Designing a minibinder against a 4Fe-4S ferredoxin

This site on a 4Fe-4S ferredoxin poses a problem of mixed chemistry. Its helices and loops present aromatic rings, methionines and other greasy side chains among charged and polar groups. Covering nonpolar surface generally pays, while taking water from a polar group carries a cost, and a binder has to manage both at once.

Target sequence: MPADTTTEKTKPEKGAKSKRRSRVHIQDERCKGCGFCIEFCPKDVLKFSPEFNAKGYHPPSVIDHDLCSGCMMCYMLCPEFAIFIERLDTDPTEQPEA

Starting minibinder, 93 residues: GLLYYLRQMARSGRSRFMRHAYEMLVFMARYLIRKGKVDDASLRRLARIGKMHADSYRELAEEEGDLEAARFFASLTEDSFFEMIREVIRLLQ

The two are predicted to dock like this:
Amino acid sequence: MPADTTTEKTKPEKGAKSKRRSRVHIQDERCKGCGFCIEFCPKDVLKFSPEFNAKGYHPPSVIDHDLCSGCMMCYMLCPEFAIFIERLDTDPTEQPEA
Amino acid sequence: GLLYYLRQMARSGRSRFMRHAYEMLVFMARYLIRKGKVDDASLRRLARIGKMHADSYRELAEEEGDLEAARFFASLTEDSFFEMIREVIRLLQ
């Protein structure tokens, strides 16, 4: 009786539903420490860094990029343009050629 | 009104600061709708956050020589943001 190998495949593929992957980029030196990107992140991707930037503020730091859904909220909330999202495109809906 | 002007400026692409501010208003409105918190206290909290942003937008606009955007943001108050957020909520519902 051969071993059942389906168990191996079900665990790592939970994100198979076309989940977008994203990377958060922070220009620490532009940040003025308002904390809104942290507060309003729906996936809790960000926290205050324990370090100060040159202006004396604590910029955000990324807890885990894989938590990020790519919603763009942090980009939209930042008046300093200190944070932006790179979409690591695995999304088939933006359609390459068939 | 203020929201109409901001929306037109954002859509025109003339000022990235006004576009970013308009997108922030839409984000705030959607956040409140999703959380079921379209009450005045929640609006006021976000309006205060918006007013705090206005100074940052003004400074950035001044640095880039976008004096129209700088004057616009200098004119905004917490009440301005309260009404703009409420109006966006109305438009989204």

All structures and binding effects here are computed, and none is measured. Each variant carries a binder mutation and is compared with the current lead, the best design so far.

Q: How would you characterise the impact of H20L on the bound state?

A: The bound state is predicted to be destabilised. In the starting design, H20 on binder helix 2 rests against target Y75, M76, L77 and F81 and hydrogen bonds to the backbone of Y75 and M76. With leucine, no reliable pose emerges. Its side chain cannot form hydrogen bonds, which may explain the loss. H20 stays.

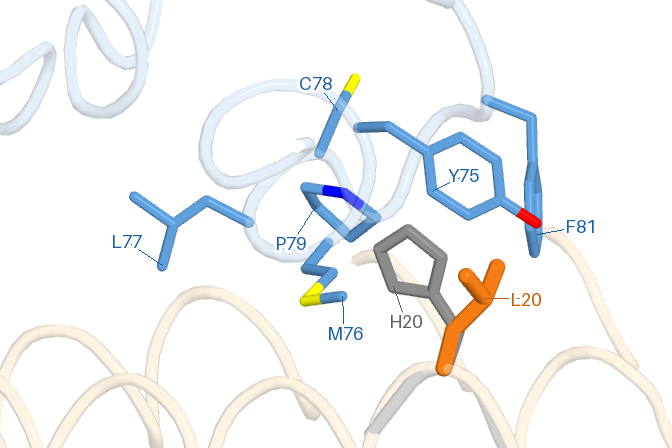
H20L laid onto the earlier pose, with the old side chain gray, the new one orange, and target residues including Y75, M76, L77 and F81 blue. Only one of the repeated predictions is pictured each time, with dashes for its possible hydrogen bonds; the discussion ignores those that don't recur across predictions.

Q: Would dropping H20F from the panel mean missing a better binder?

A: No, drop it; predicted binding declines. Phenylalanine keeps a ring at this position, yet the binder cannot be placed with confidence. A ring alone seems unable to replace histidine's polar contact with the target backbone.

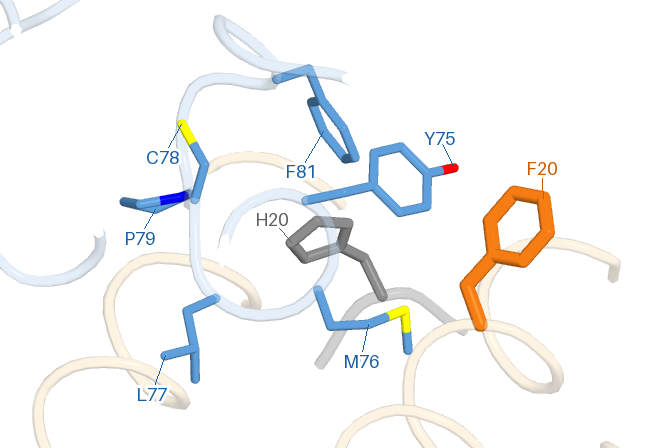
H20F beside target Y75, M76, L77 and F81.

Q: What is the binding outcome of F27L?

A: Impaired binding is predicted. F27, also on binder helix 2, lies against a greasy patch of target F40, M73 and L77. The leucine variant has no dependable pose, perhaps because a smaller, branched side chain cannot cover the patch as a flat ring does. The current lead is unchanged.

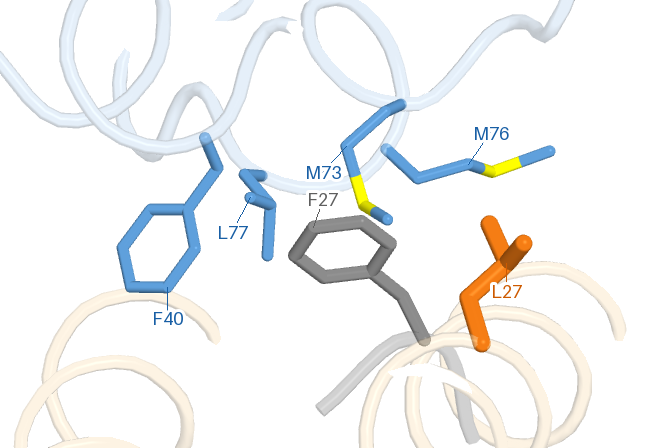
F27L with target F40, M73, M76 and L77.

Q: By your best estimate, does Y31V strengthen, weaken or preserve binding?

A: It weakens binding, by this computed estimate. Binder Y31 reaches from helix 2 to target F40. Valine is much shorter and less comfortable in a helix, and either could explain why the modelled arrangement becomes uncertain. Y31 is retained.

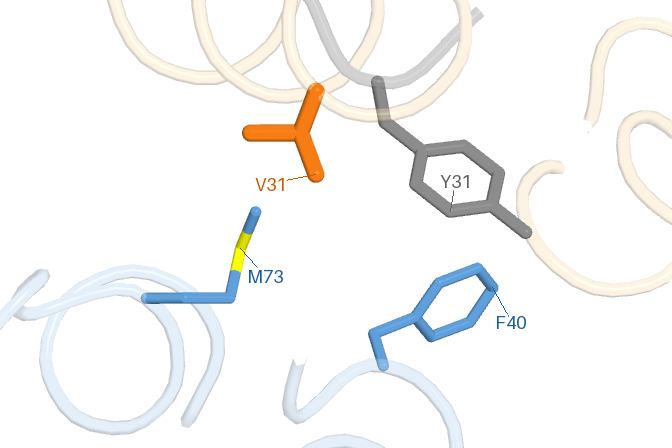
Y31V near target F40 and M73.

Q: If H53Y were made, would you call the result a stronger or weaker binder?

A: Weaker, as predicted. H53 on binder helix 3 touches target F36 and P79 and hydrogen bonds to the backbone of target L77. Tyrosine yields no trustworthy pose, and may be too bulky to sit so close to that backbone. The mutation is set aside.

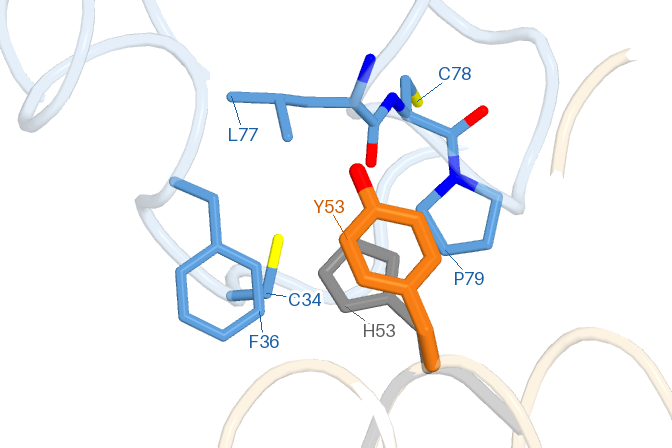
H53Y laid onto the earlier pose, with target F36, L77, C78 and P79.

Q: I only have budget for variants that improve binding. Does Y57F qualify?

A: It doesn't; predicted binding is flat. Without its hydroxyl, this ring on binder helix 3 contacts target F81 instead of P79. Elsewhere, binder H20 loses its hydrogen bond to the backbone of target Y75. The hydroxyl appears dispensable, but removing it earns nothing, so Y57 stays.

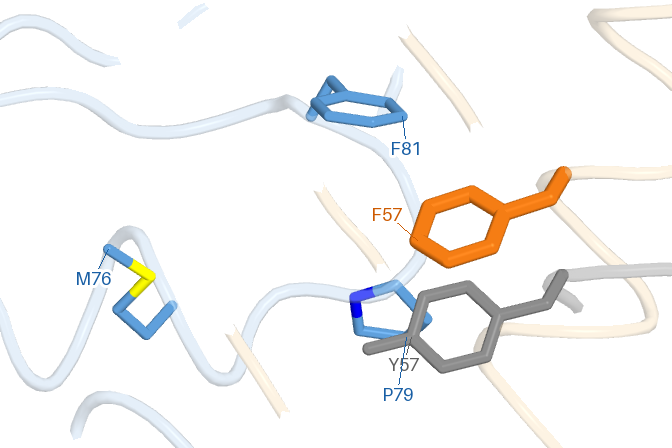
Y57F with target M76, P79 and F81.

Q: How does R19K affect the bound state?

A: Its predicted stability is essentially unaltered. Neither arginine nor lysine at this helix 2 position makes lasting contact with the target, and the positive charge is preserved. A salt bridge between binder E59 and target K32 disappears at no evident cost. R19 is kept.

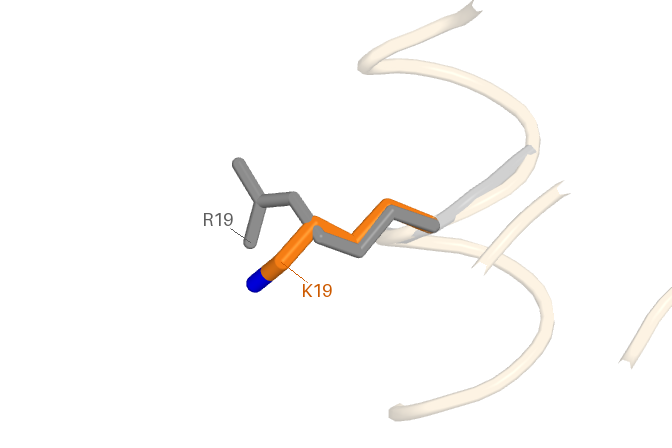
R19K, with the old binder laid onto the new pose and no target residue close enough to draw.

Q: If I left M28W off the panel, would I miss a better binder?

A: No, it is predicted to bind about the same. M28 on binder helix 2 only grazes target L77, whereas tryptophan presses against M76 and L77 and hydrogen bonds to the M76 backbone. The pose also shifts. Binder M52 reaches target P79, and binder H53 gains packing and a backbone hydrogen bond with target C78. Meanwhile, binder F17 leaves target F81, and binder H20 loses its bond to target Y75 and its packing against M76. The gains and losses seem to cancel, and the starting design remains the current lead.

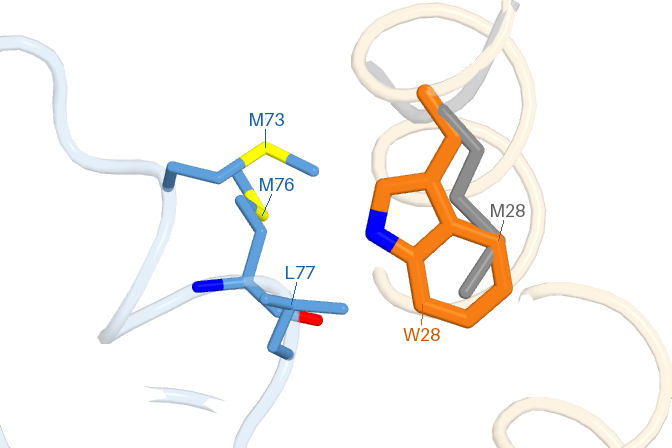
M28W near target M73, M76 and L77, with the old binder laid onto the new pose.

Q: How would you characterise the binding outcome of F27Y?

A: Improved binding is predicted. Phenylalanine contacts target F40, M73 and L77, while tyrosine settles against M72, M73 and M76 and hydrogen bonds to the backbone of target C71. Binder H53 gains packing against target C78, and binder S56 bonds to the backbone of target P79. Binder Y57 loses touch with P79, and the salt bridge from binder E59 to target K32 goes.

Together with F27L, this suggests that the position suits an aromatic ring, around which flexible methionines can mould, and has room for a polar tip. F27Y is carried forward in the current lead.

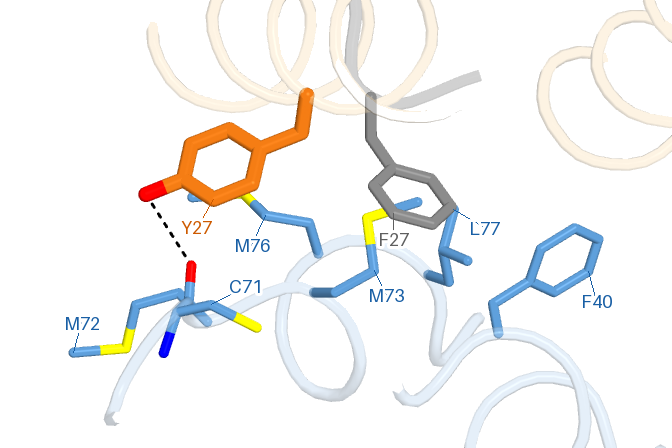
F27Y among target F40, C71, M72, M73, M76 and L77.

Q: Would you estimate that H20V strengthens, weakens or preserves binding?

A: It weakens binding greatly, by this prediction. In the current lead, binder H20 nestles against target Y75, M76 and F81. With valine, no convincing pose is found. Poor reach may contribute, but the larger leucine and phenylalanine also fall short, so histidine's particular shape and polarity probably matter. H20 stays.

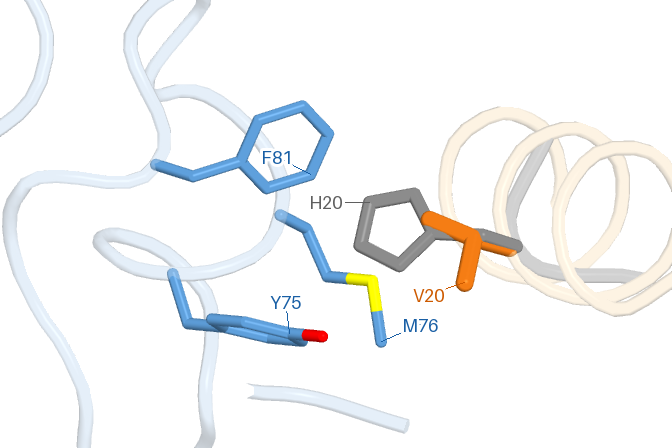
H20V laid onto the earlier pose, beside target Y75, M76 and F81.

Q: Would Y31L make a stronger or weaker binder?

A: A far weaker one, as modelled. Binder Y31 now contacts both F40 and M73 of the target, and leucine leaves the binder's placement unresolved. Leucine suits helices well, so the loss of tyrosine's long aromatic side chain is the likelier explanation for both this result and Y31V. Y31 is kept.

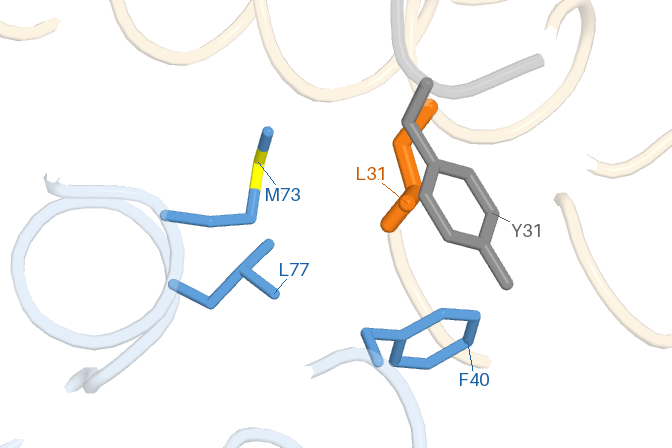
Y31L with target F40, M73 and L77.

Q: My budget covers only variants that improve binding. Does H53N qualify?

A: It qualifies; predicted binding goes up by a large margin. In the current lead, binder H53 hydrogen bonds to the backbone of target M76, L77 and C78 and lies against L77, C78 and P79. Asparagine keeps just the L77 bond and the P79 contact, while binder H20 gains a hydrogen bond to the backbone of target M76.

The contacts alone do not explain so large a gain. Given the result with bulky tyrosine, a compact polar side chain may simply fit this stretch of backbone more easily. The current lead becomes F27Y+H53N.

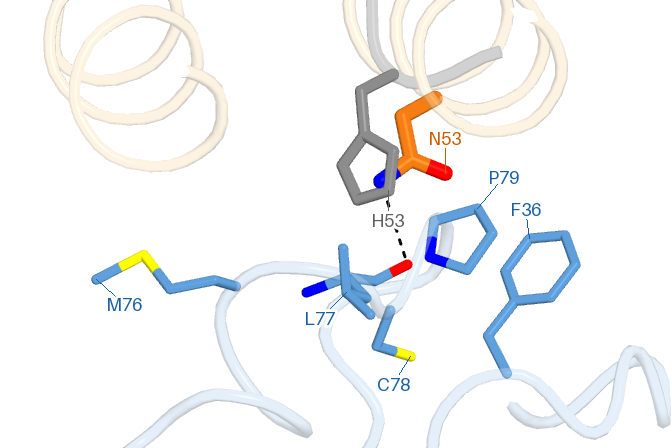
H53N with target F36, M76, L77, C78 and P79.

Q: What impact does S56L have on the bound state?

A: The bound state is predicted to be strongly destabilised. S56 on binder helix 3 touches target P79 and hydrogen bonds to its backbone. The leucine variant has no reliable pose, plausibly because it removes the bonding hydroxyl and adds bulk where the proteins come close. S56 stays.

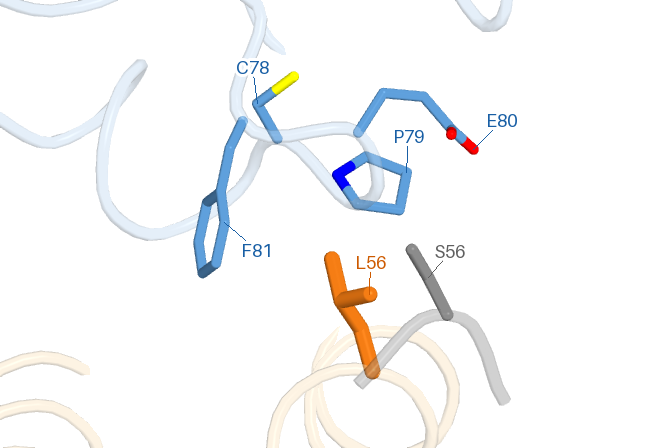
S56L beside target C78, P79, E80 and F81.

Q: Would leaving L46P out of the panel mean missing a better binder?

A: No, leave it out; binding is expected to decline. L46 on binder helix 3 leans on target F40, whereas proline makes no consistent contact. New packing of binder M24 against target L77, and of binder M28 against target F40, apparently does not compensate. Proline lacks a backbone NH and may also distort the helix.

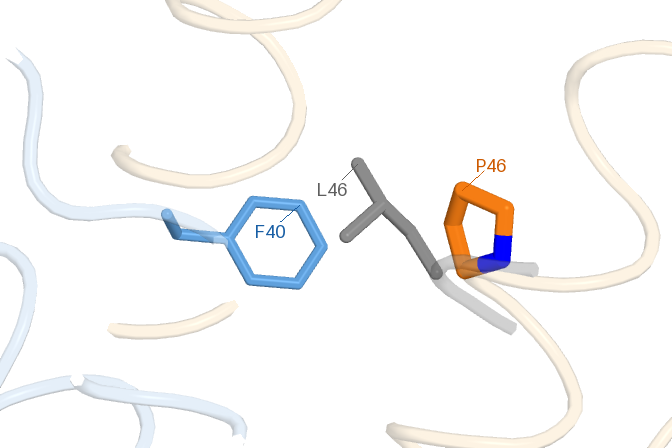
L46P near target F40.

Q: What binding outcome do you expect from D40E?

A: Essentially unchanged binding is predicted. Neither aspartate nor glutamate at this position on binder helix 3 steadily engages the target, so a longer side chain of the same charge probably has little to act on. D40 is retained.

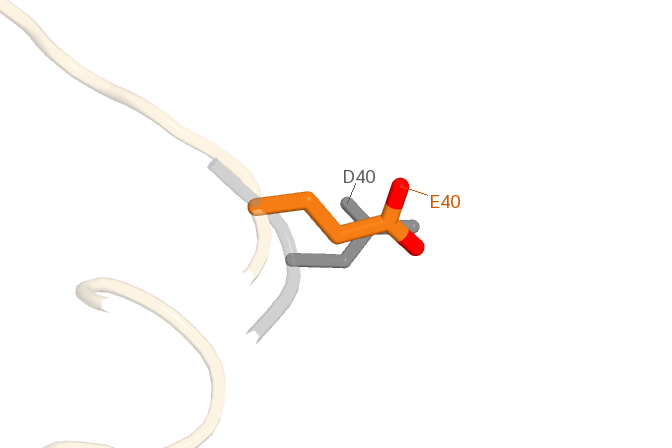
D40E, with no target residue near enough to be drawn.

Q: Could you estimate whether R48M strengthens, weakens or preserves binding?

A: It preserves binding, by this computed estimate. The mutation removes a charge from binder helix 3, but neither side chain holds a contact with the target, which likely explains the indifference. It is not carried forward.

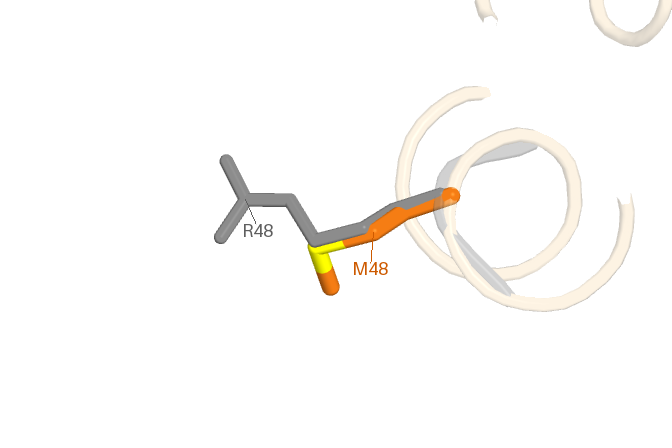
R48M, with no target residue close enough to show.

Q: If H20V were made in the F27Y+H53N design, would the result be a stronger or weaker binder?

A: Far weaker, according to the prediction. Binder H20 here contacts target Y75, M76 and F81 and also hydrogen bonds to the M76 backbone. Valine's side chain cannot supply that bond, and again no dependable pose emerges. The gain from H53N does not appear to make the histidine expendable, and H20 stays.

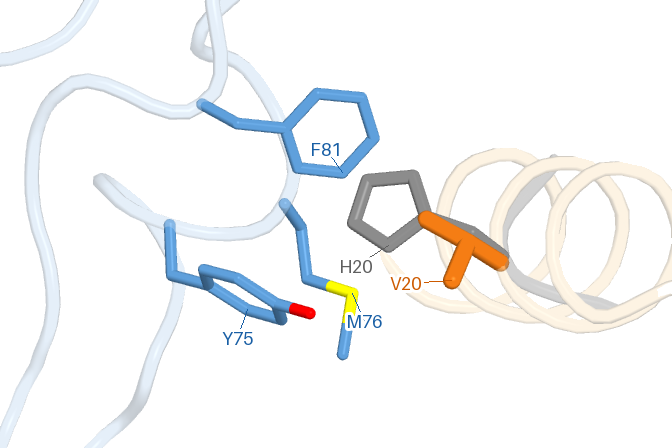
H20V laid onto the preceding design's pose, with target Y75, M76 and F81.

The best design overall is F27Y+H53N. It is predicted to bind far better than the starting design, and its interface is modelled with confidence.

Final sequence: GLLYYLRQMARSGRSRFMRHAYEMLVYMARYLIRKGKVDDASLRRLARIGKMNADSYRELAEEEGDLEAARFFASLTEDSFFEMIREVIRLLQ

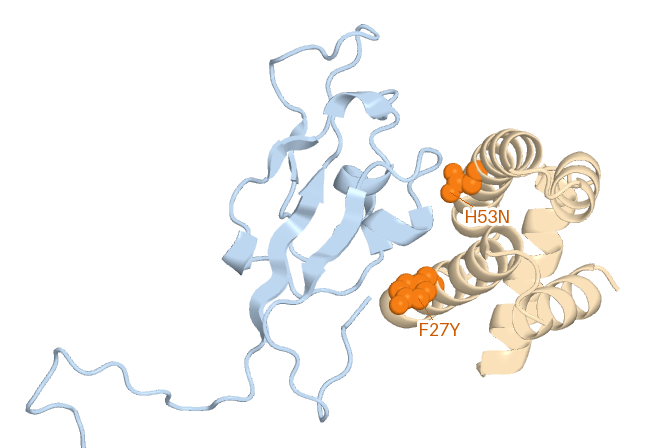
The whole final complex, with the target pale blue, the binder pale orange, and the side chains changed by F27Y+H53N as orange spheres.

Against this target, the predictions favor aromatic cover for the greasy surface and well-fitted polar side chains along the backbone. On binder helix 2, that means tyrosine at 27, against target M72, M73 and M76, and tyrosine at 31, against target F40 and M73. The bond from binder Y27 to target C71 is absent from the final model, so it should not be assumed essential. Histidine at binder position 20, asparagine at 53 and serine at 56 hydrogen bond to the backbone of target M76, L77 and P79, respectively.

Around this core, binder L46, I49 and M52 cover the patch formed by target F36 and F40, while binder F17, Y57 and L60 meet target F81. Binder R45 and R34 form salt bridges with target E39 and E97, respectively. Of these supporting positions, only 46 and 57 are probed by mutation, and 57 accepts phenylalanine in the starting design.

The predictions argue against nonpolar replacements at binder position 20, aliphatic side chains at 27 or 31, added bulk at 53 or 56, and proline at 46. They show no benefit from the mutations at 19, 40 and 48, which lack steady target contact, or from tryptophan at 28, whose new contacts come at the expense of others.